User: The target is the membrane fusion protein biotin-lipoyl like domain-containing protein from Piscirickettsiaceae.

Target sequence: MKTTGWKAIVVMGLCWFSLQAWAAQTIQIGALVSGQVDEVLVQEGDRVEKGQLLLRISHPPFWAKLEAAKAQAAASKARYDDAKIELEQALDLYDRTVTAKRTLDAAQVAHDVAEQTYRKAQADVRYYQGWAGYYRIKAPVAATVSAIKTPKGATVFKEHTPMLELTPE

Starting minibinder: QSYLEKLLELAEMAKQEGITNFEELFEFAEENGIDDDDSQSFGQLLYYYAQKNGDKEFEAQLNKIFSEVQ

Modelled complex:
């Protein structure tokens, strides 16, 4: 390996002398979630494109958690929307000197609590949605399937249980 | 510059960020243009980067990140 342009790339703090050899090295596709292989959509020797679905992992309890988080977000939104209305009404009554400052302050606290409760519920939905894609195993780059290690029905564990090997193009 | 080479550069950046949990990894990926549908694929490239470089410490860090309850 000897090209003048290569020096600048290597100097960027990447020890990529193994990059010159990586053409012989496969990408290990492992499980990042636990479950059971539900479907294998490819065979050894197949050419695959970036983003092509290779296999699916089944874990029904995960989807129940996602649905529960969505339901909680919907409930929290309804409470927050109500608290916004109650605060608007309390502000109007206070401005008309019909209600006490303490009543307005109570409505403000309830509104602020409902807002943060809703924001937390939204974050929980986003967290589970972030994991949802980990049950659908896609090719990271265009490659050839060089090995399949998990047939339909195999149990896989997070921490990278080997499932497939891809040789990048 | 191939797409794989670009992703390996992102993997080095992820290592340097000192990411400790899934939420941090997910946020890093989004900030760098990895959409939700590609998050799993990016995770595979992080392992590839660690294994290719013999970086057992980074690989153990990845195992810890993906050991979180879903």
């Amino acid at each position: 390996m000897k090209t003048t342009g290569w020096k600048a790339i290597v100097v960027m703090g990447l020890c990529w002398f193994s990059l010159q050899a990586w053409a012989a090295q496969t990408i290990q596709i492992g499980a990042l979630v636990s479950g059971q292989v539900d479907e294998v959509l490819v065979q050894e020797g197949d050419r695959v494109e970036k983003g092509q679905l290779l296999l699916r992992i089944s874990h029904p309890p995960f989807w129940a958690k996602l649905e529960a988080a969505k339901a909680q977000a919907a409930a929290s939104k309804a409470r927050y929307d109500d608290a916004k209305i109650e605060l608007e009404q309390a502000l109007d009554l206070y401005d008309r000197t019909v209600t006490a400052k303490r009543t307005l302050d109570a409505a403000q606290v309830a509104h602020d609590v409902a807002e943060q409760t809703y924001r937390k519920a939204q974050a929980d939905v986003r967290y589970y949605q972030g994991w949802a894609g980990y049950y659908r195993i896609k090719a990271p780059v265009a490659a050839t399937v060089s090995a399949i290690k998990t047939p339909k029905g195999a149990t896989v564990f997070k921490e990278h249980t080997p499932m497939l090997e891809l040789t990048p193009e | 510059q191939s797409y794989l080479e670009k992703l390996l550069e992102l993997a080095e950046m992820a290592k340097q960020e000192g990411i400790t949990n899934f939420e941090e990894l997910f946020e890093f990926a989004e900030e760098n243009g990895i959409d939700d549908d590609d998050s799993q694929s990016f995770g595979q490239l992080l392992y590839y980067y660690a294994q290719k470089n013999g970086d057992k410490e980074f690989e153990a860090q990845l195992n810890k990140i993906f050991s979180e309850v879903q």

Advisor: All structures and binding effects here are predictions, not measurements, and may be mistaken.

User: What do the binder replacements L8F, Q44V and F66W do in the first trial?

Advisor: L8 has no steady contact. Q44, in helix 3, touches target I29 and hydrogen-bonds to H160 and the G30 backbone, while F66 lies against target L32, W131 and Y134. The variant ranks far lower than the start. V44 still meets target I29 but cannot make those bonds, a likely cost. W66 keeps its neighbors and adds a hydrogen bond to target Y134, and F8 stays out of contact.

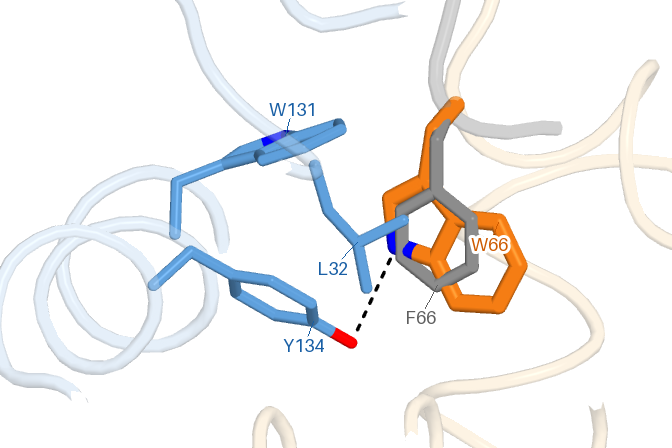
F66W beside target L32, W131 and Y134, with the old side chain gray, the new one orange and target residues blue. Throughout, dashed lines are the polar contacts of just the one model drawn; the discussion ignores those that don't recur across predictions.

User: What about F26M, D36I and V69L?

Advisor: F26 rests on target G130, D36 has no lasting partner, and V69, in the tail, makes a backbone hydrogen bond to target Y127. This combination scores above the start and becomes the working design. M26 and I36 both meet target G130. L69 nestles among target F62, Y128, W131 and Y135, its backbone now bonding to K158. Burying leucine among these aromatic rings plausibly helps, though no replacement is tested alone.

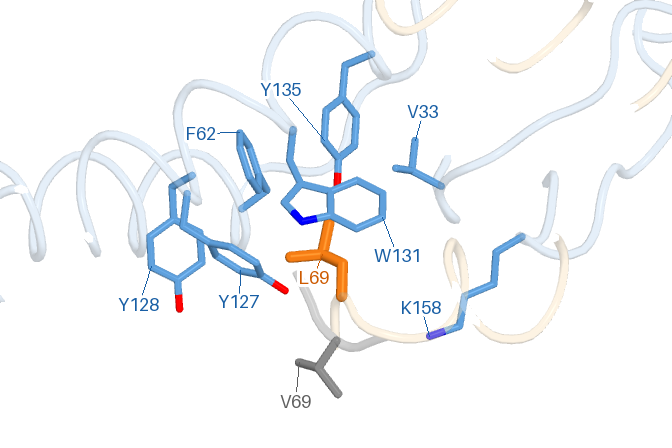
V69L with target F62, Y127, Y128, W131, Y135 and K158.

User: How do Y3I, F22W, Y47W and S67Y fare?

Advisor: Y3 touches target K50 and V141, and F22, in helix 2, sits against target Y127, G130, W131 and Y134. Y47 meets target L32 and H160, and S67 meets target K158. The set ranks lower than the working design. I3 loses target V141, while the others keep their partners. W22 adds a hydrogen bond to target Y134, but binder E23 and M26 lose contacts, so its larger ring may displace its neighbors.

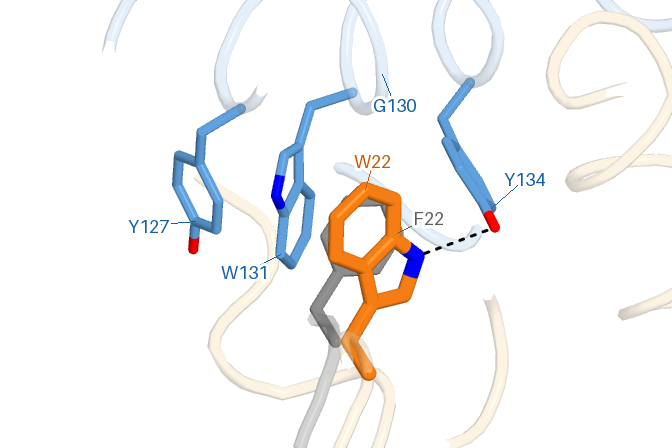
F22W with target Y127, G130, W131 and Y134.

User: And L7F, I36L and L45W?

Advisor: L7 grazes target P140 and V141, I36 rests on target G130, and L45 on target P140. The change is computed to be unfavorable. W45 spreads across target I27, P140 and V141, but F7 has no steady contact and L36 only skims target G130. Binder L4 loses target V141 and P168, suggesting that the added bulk nudges helix 1 away.

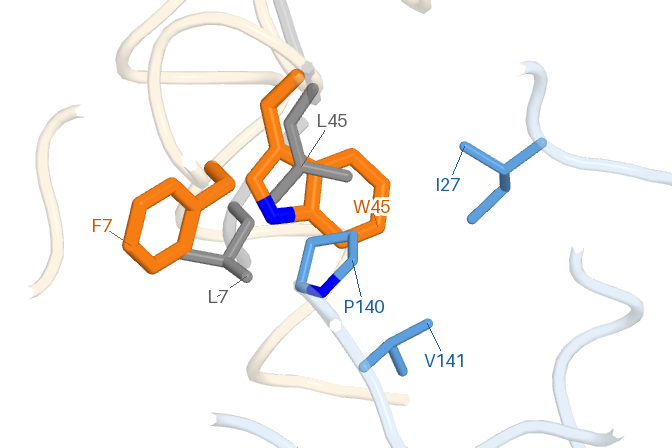
L45W and L7F with target I27, P140 and V141.

User: What follows from L4G, S41A and S67L?

Advisor: L4 leans on target V141 and P168, S41 on target P140, and S67 has a backbone hydrogen bond to target K158. The variant scores below the working design. G4 only brushes target V141, A41 keeps its contact, and L67 touches target K158 without the bond. Losing that bond or the hydrophobic side chain at position 4 could explain the drop.

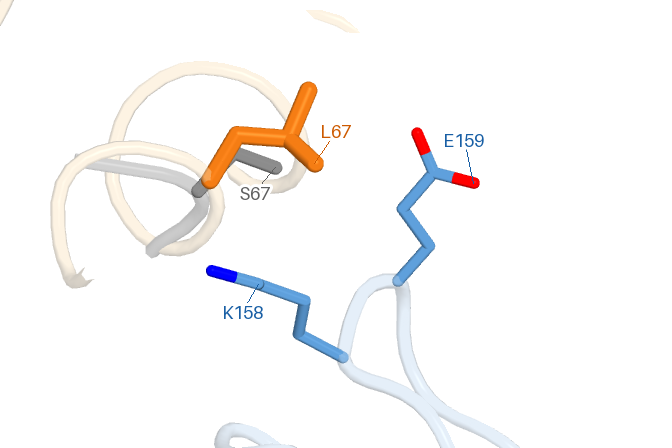
S67L with target K158 and E159.

User: What happens with E5M, Q44E and E68D?

Advisor: E5 grazes target W22, Q44 bonds to target G30 and H160, and E68 lies against target Y127 and hydrogen-bonds to it. This trial ranks lower. M5 has no steady partner, E44 keeps its bonds and adds target L32, and D68 has only a backbone bond to target Y127. The shorter reach at 68 or a partly buried charge at 44 may be responsible.

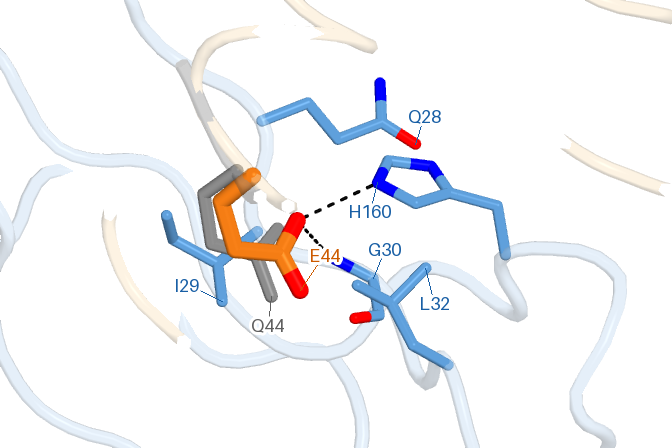
Q44E with target I29, G30, L32 and H160.

User: How about E5L, F22V and D37W?

Advisor: E5 is just within reach of target W22, as D37 is of target R136 and K138, while F22 covers the target's aromatic patch of Y127, W131 and Y134. The result scores far below the working design. V22 retains only a faint touch on target Y134, and binder E23 and M26 lose contacts. L5 has no steady partner, and W37 merely brushes target K50. Valine is probably too small to stand in for the ring.

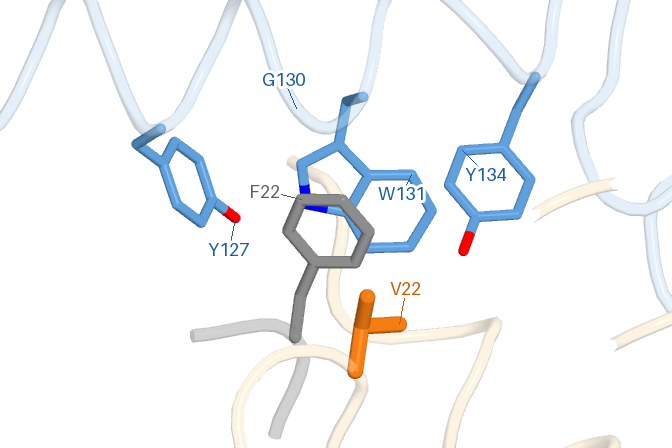
F22V with target Y127, G130, W131 and Y134.

User: What do F22M, D37G, Y48M and L69F give?

Advisor: F22 and L69 occupy their aromatic sites, D37 is peripheral, and Y48 hydrogen-bonds to target Q25 and touches T26 and I27. The combination is computed to be strongly unfavorable. M22 keeps only target W131 and Y134, and G37 has no steady contact. M48 meets target W22 and I27 without the hydrogen bond. F69 trades target Y135 for Y127 and loses the K158 bond. The cost may be spread over several sites.

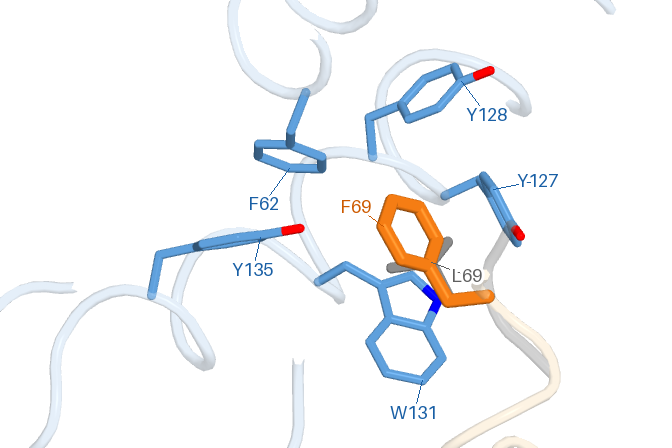
L69F with target F62, Y127, Y128, W131 and Y135, the old binder overlaid on the new pose.

User: And E5I, F22V, Y48F and K52I?

Advisor: E5 and K52 lightly touch target W22 and Q25, respectively, F22 covers the aromatic patch, and Y48 bonds to target Q25. This variant ranks far lower. It cannot be placed reliably on the target, so contacts offer no explanation, though F22V again accompanies a large drop.

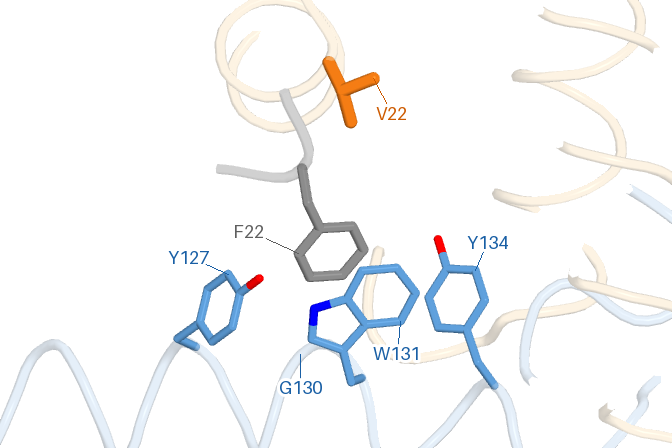
F22V with target Y127, G130, W131 and Y134, the variant overlaid on the earlier design's pose.

User: What comes of L7M, E27D, A29Q and Q44N?

Advisor: L7 grazes target P140 and V141, E27 and A29 lack steady contacts, and Q44 bonds to target G30 and H160. The variant ranks higher and becomes the working design. N44 preserves those bonds with a shorter amide, M7 has no lasting contact, and Q29 brushes target Y134. D27 and binder E30 form salt bridges with target R126. That charge pairing may supply the gain, although its share is not isolated.

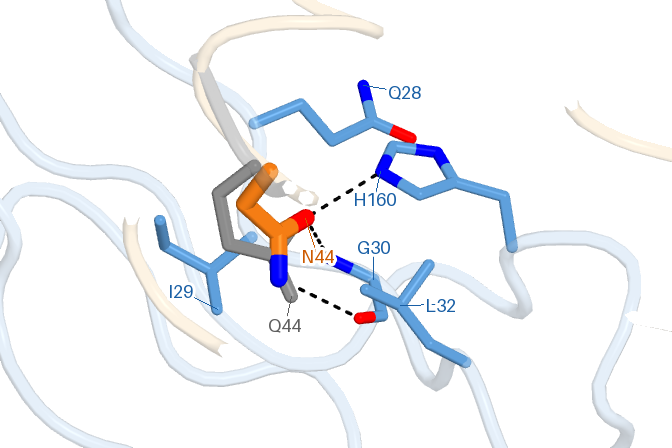
Q44N with target I29, G30, L32 and H160.

User: How do F22L, N63V and E68L compare?

Advisor: F22 spans the aromatic patch, N63 skims target E159, and E68 hydrogen-bonds to target Y127. They score below the new working design. L22 gives up target Y127 and G130, V63 still skims target E159, and L68 only grazes target W131. Binder D27 also loses its salt bridge. A looser fit around target R126 and Y127 seems the likely cause.

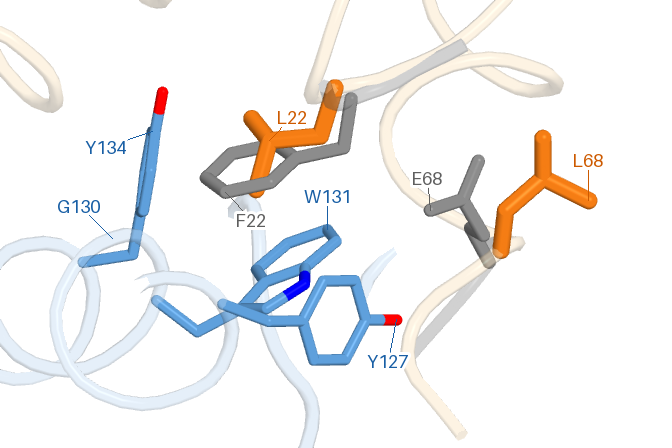
F22L and E68L with target Y127, G130, W131 and Y134.

User: What about L45Y, S67P and E68D?

Advisor: L45 rests on target P140. In helix 4, S67 bonds to target K158 and E159, and E68 to target Y127. This trial ranks far lower. Y45 adds a bond to the target P140 backbone, but P67 now faces target Y127 and W131, while D68 faces target K158. Proline lacks the backbone NH that a helix uses, so it may distort this end of the binder.

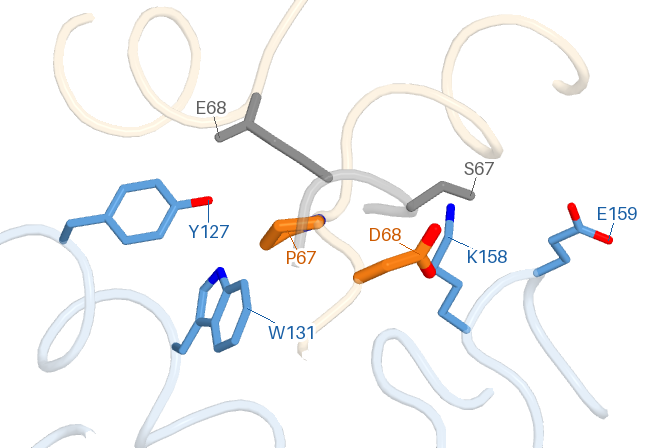
S67P and E68D with target Y127, W131, K158 and E159.

User: What is the effect of N44T, F66L and Q70M?

Advisor: N44 bonds to target G30 and H160, F66 contacts target L32, W131 and Y134, and Q70 has a backbone bond to target K65. The set is computed to be unfavorable. L66 keeps its partners, but T44 retains only target I29, and M70 loses its bond. Like valine, threonine branches near the backbone and probably cannot reach the polar partners of position 44.

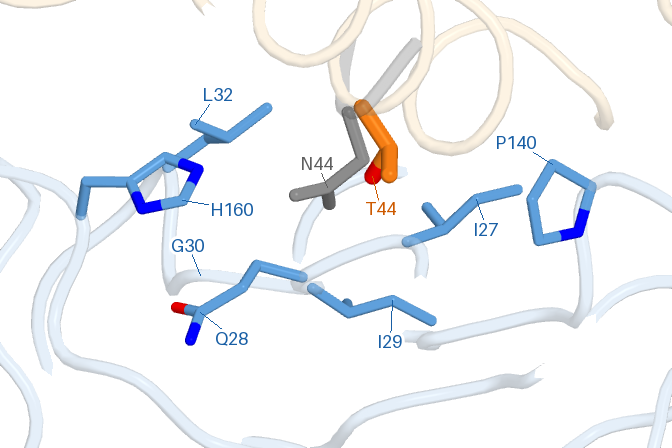
N44T with target I29, G30, L32 and H160.

User: And Y3F, D37T, Q51A and E68G?

Advisor: Y3 lies against target K50 and V141, and E68 against target Y127. D37 grazes target K138, and Q51 target Q28 and H160. The variant scores below the working design. F3 keeps its contacts, T37 stays marginal, and A51 has no steady partner. G68 holds target Y127 only through a backbone bond, and binder S67 loses its bond to target E159. Flexible glycine may loosen the end of helix 4.

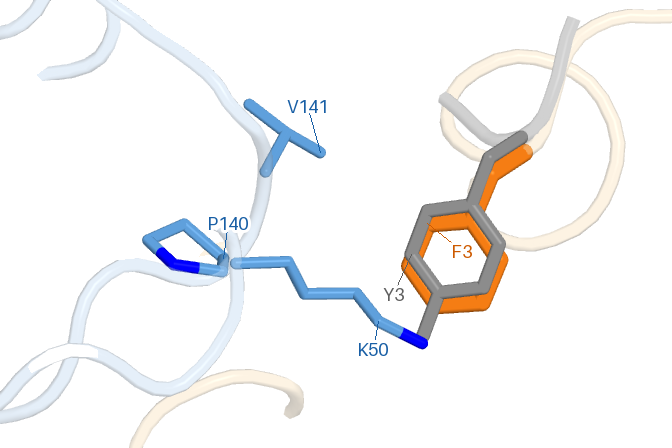
Y3F with target K50, P140 and V141.

User: Where do D37Y, Q40K and F66W land?

Advisor: D37 is peripheral, Q40 fits against target Y134 and I137 and bonds to the K138 backbone, and F66 meets target L32, W131 and Y134. Together they rank lower. Y37 gains target R126, Q129 and G130, and W66 keeps its neighbors, but K40 makes only glancing contacts. Losing the amide's fit and adding positive charge near target K138 plausibly outweigh the gains.

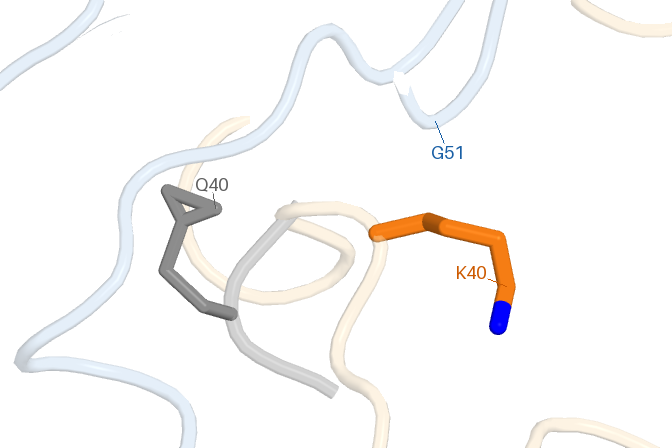
Q40K with target G51, the old binder overlaid on the new pose.

User: What do S39Y, Y47L, K52Q and N63K do?

Advisor: S39 touches target Y134 and makes a backbone bond to it, and Y47 meets target L32 and H160. K52 brushes target Q25, and N63 target E159. The variant ranks about level, so the working design stays. Y39 keeps the bond and adds target G130, L47 loses target L32, and Q52 and K63 remain marginal. Small gains and losses may cancel.

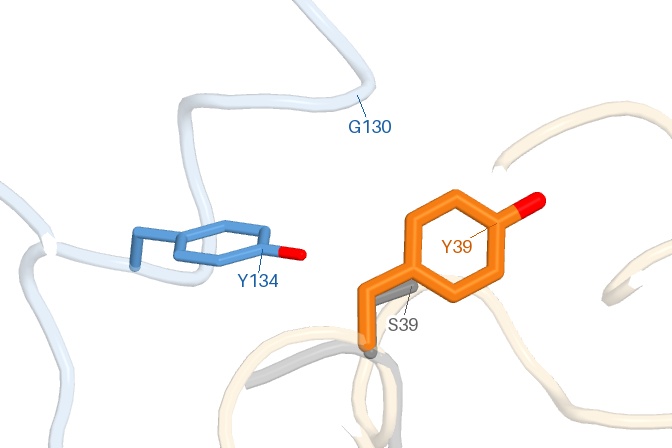
S39Y with target G130 and Y134.

User: How about N44D, N63F and L69K?

Advisor: N44 bonds to target G30 and H160, N63 skims target E159, and L69 sits among target F62, Y128 and W131. The change is computed to be unfavorable. D44 keeps its bonds and F63 settles against target E159, but K69 leaves the aromatic pocket, making only a backbone bond to target Y127. Charged lysine probably suits that hydrophobic site poorly.

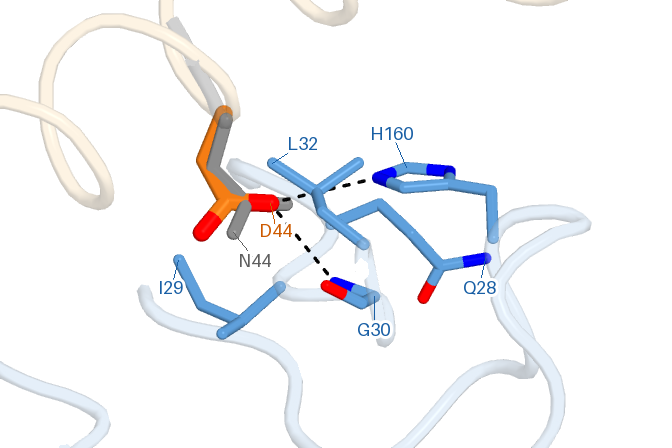
N44D with target I29, G30, L32 and H160.

User: Which design is best overall, and what does this target want from a binder?

Advisor: The best carries F26M, D36I and V69L together with L7M, E27D, A29Q and Q44N. It ranks far higher than the start, and its interface is confidently predicted.

Final sequence: QSYLEKMLELAEMAKQEGITNFEELMDFQEENGIDIDDSQSFGNLLYYYAQKNGDKEFEAQLNKIFSELQ

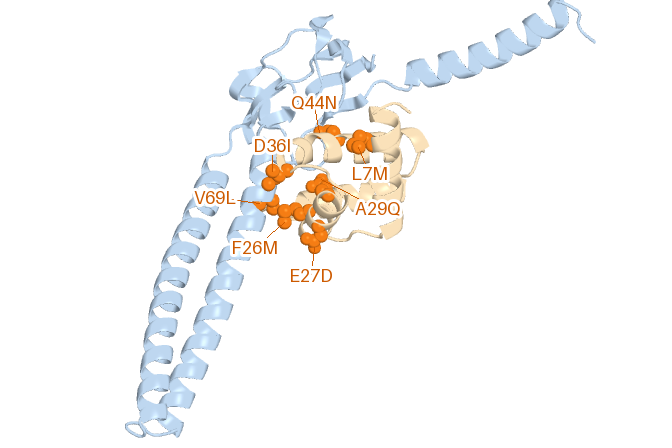
The whole final complex, with the target pale blue, the binder pale orange and side chains that differ from the start as orange spheres.

Because replacements always come in groups, the preferences at single positions are inferences. The predictions favor well-fitted hydrophobic side chains on the target's aromatic surface: phenylalanine at binder position 22 against target Y127, W131 and Y134, phenylalanine at 66 beside it, and leucine at 69 among target F62, Y128 and W131. At the edges, binder Y3, L4 and L45 cover the region around target P140 and V141, and binder Y48 lies against target Q25 and I27.

For polar contacts, they favor neutral amides, with glutamine at 40 bonding to the target K138 backbone and asparagine or glutamine at 44 bonding to target G30 and H160. Acidic side chains at 27 and 30 pair with target R126, while binder S67 and E68 tie helix 4 to target K158, E159 and Y127.

The predictions argue against shrinking or enlarging the side chain at binder position 22, placing valine, threonine or an acid at 44, putting lysine at 40 or 69, or introducing proline or glycine at the end of helix 4. They favor keeping these central contacts over adding bulk that makes new ones at their expense.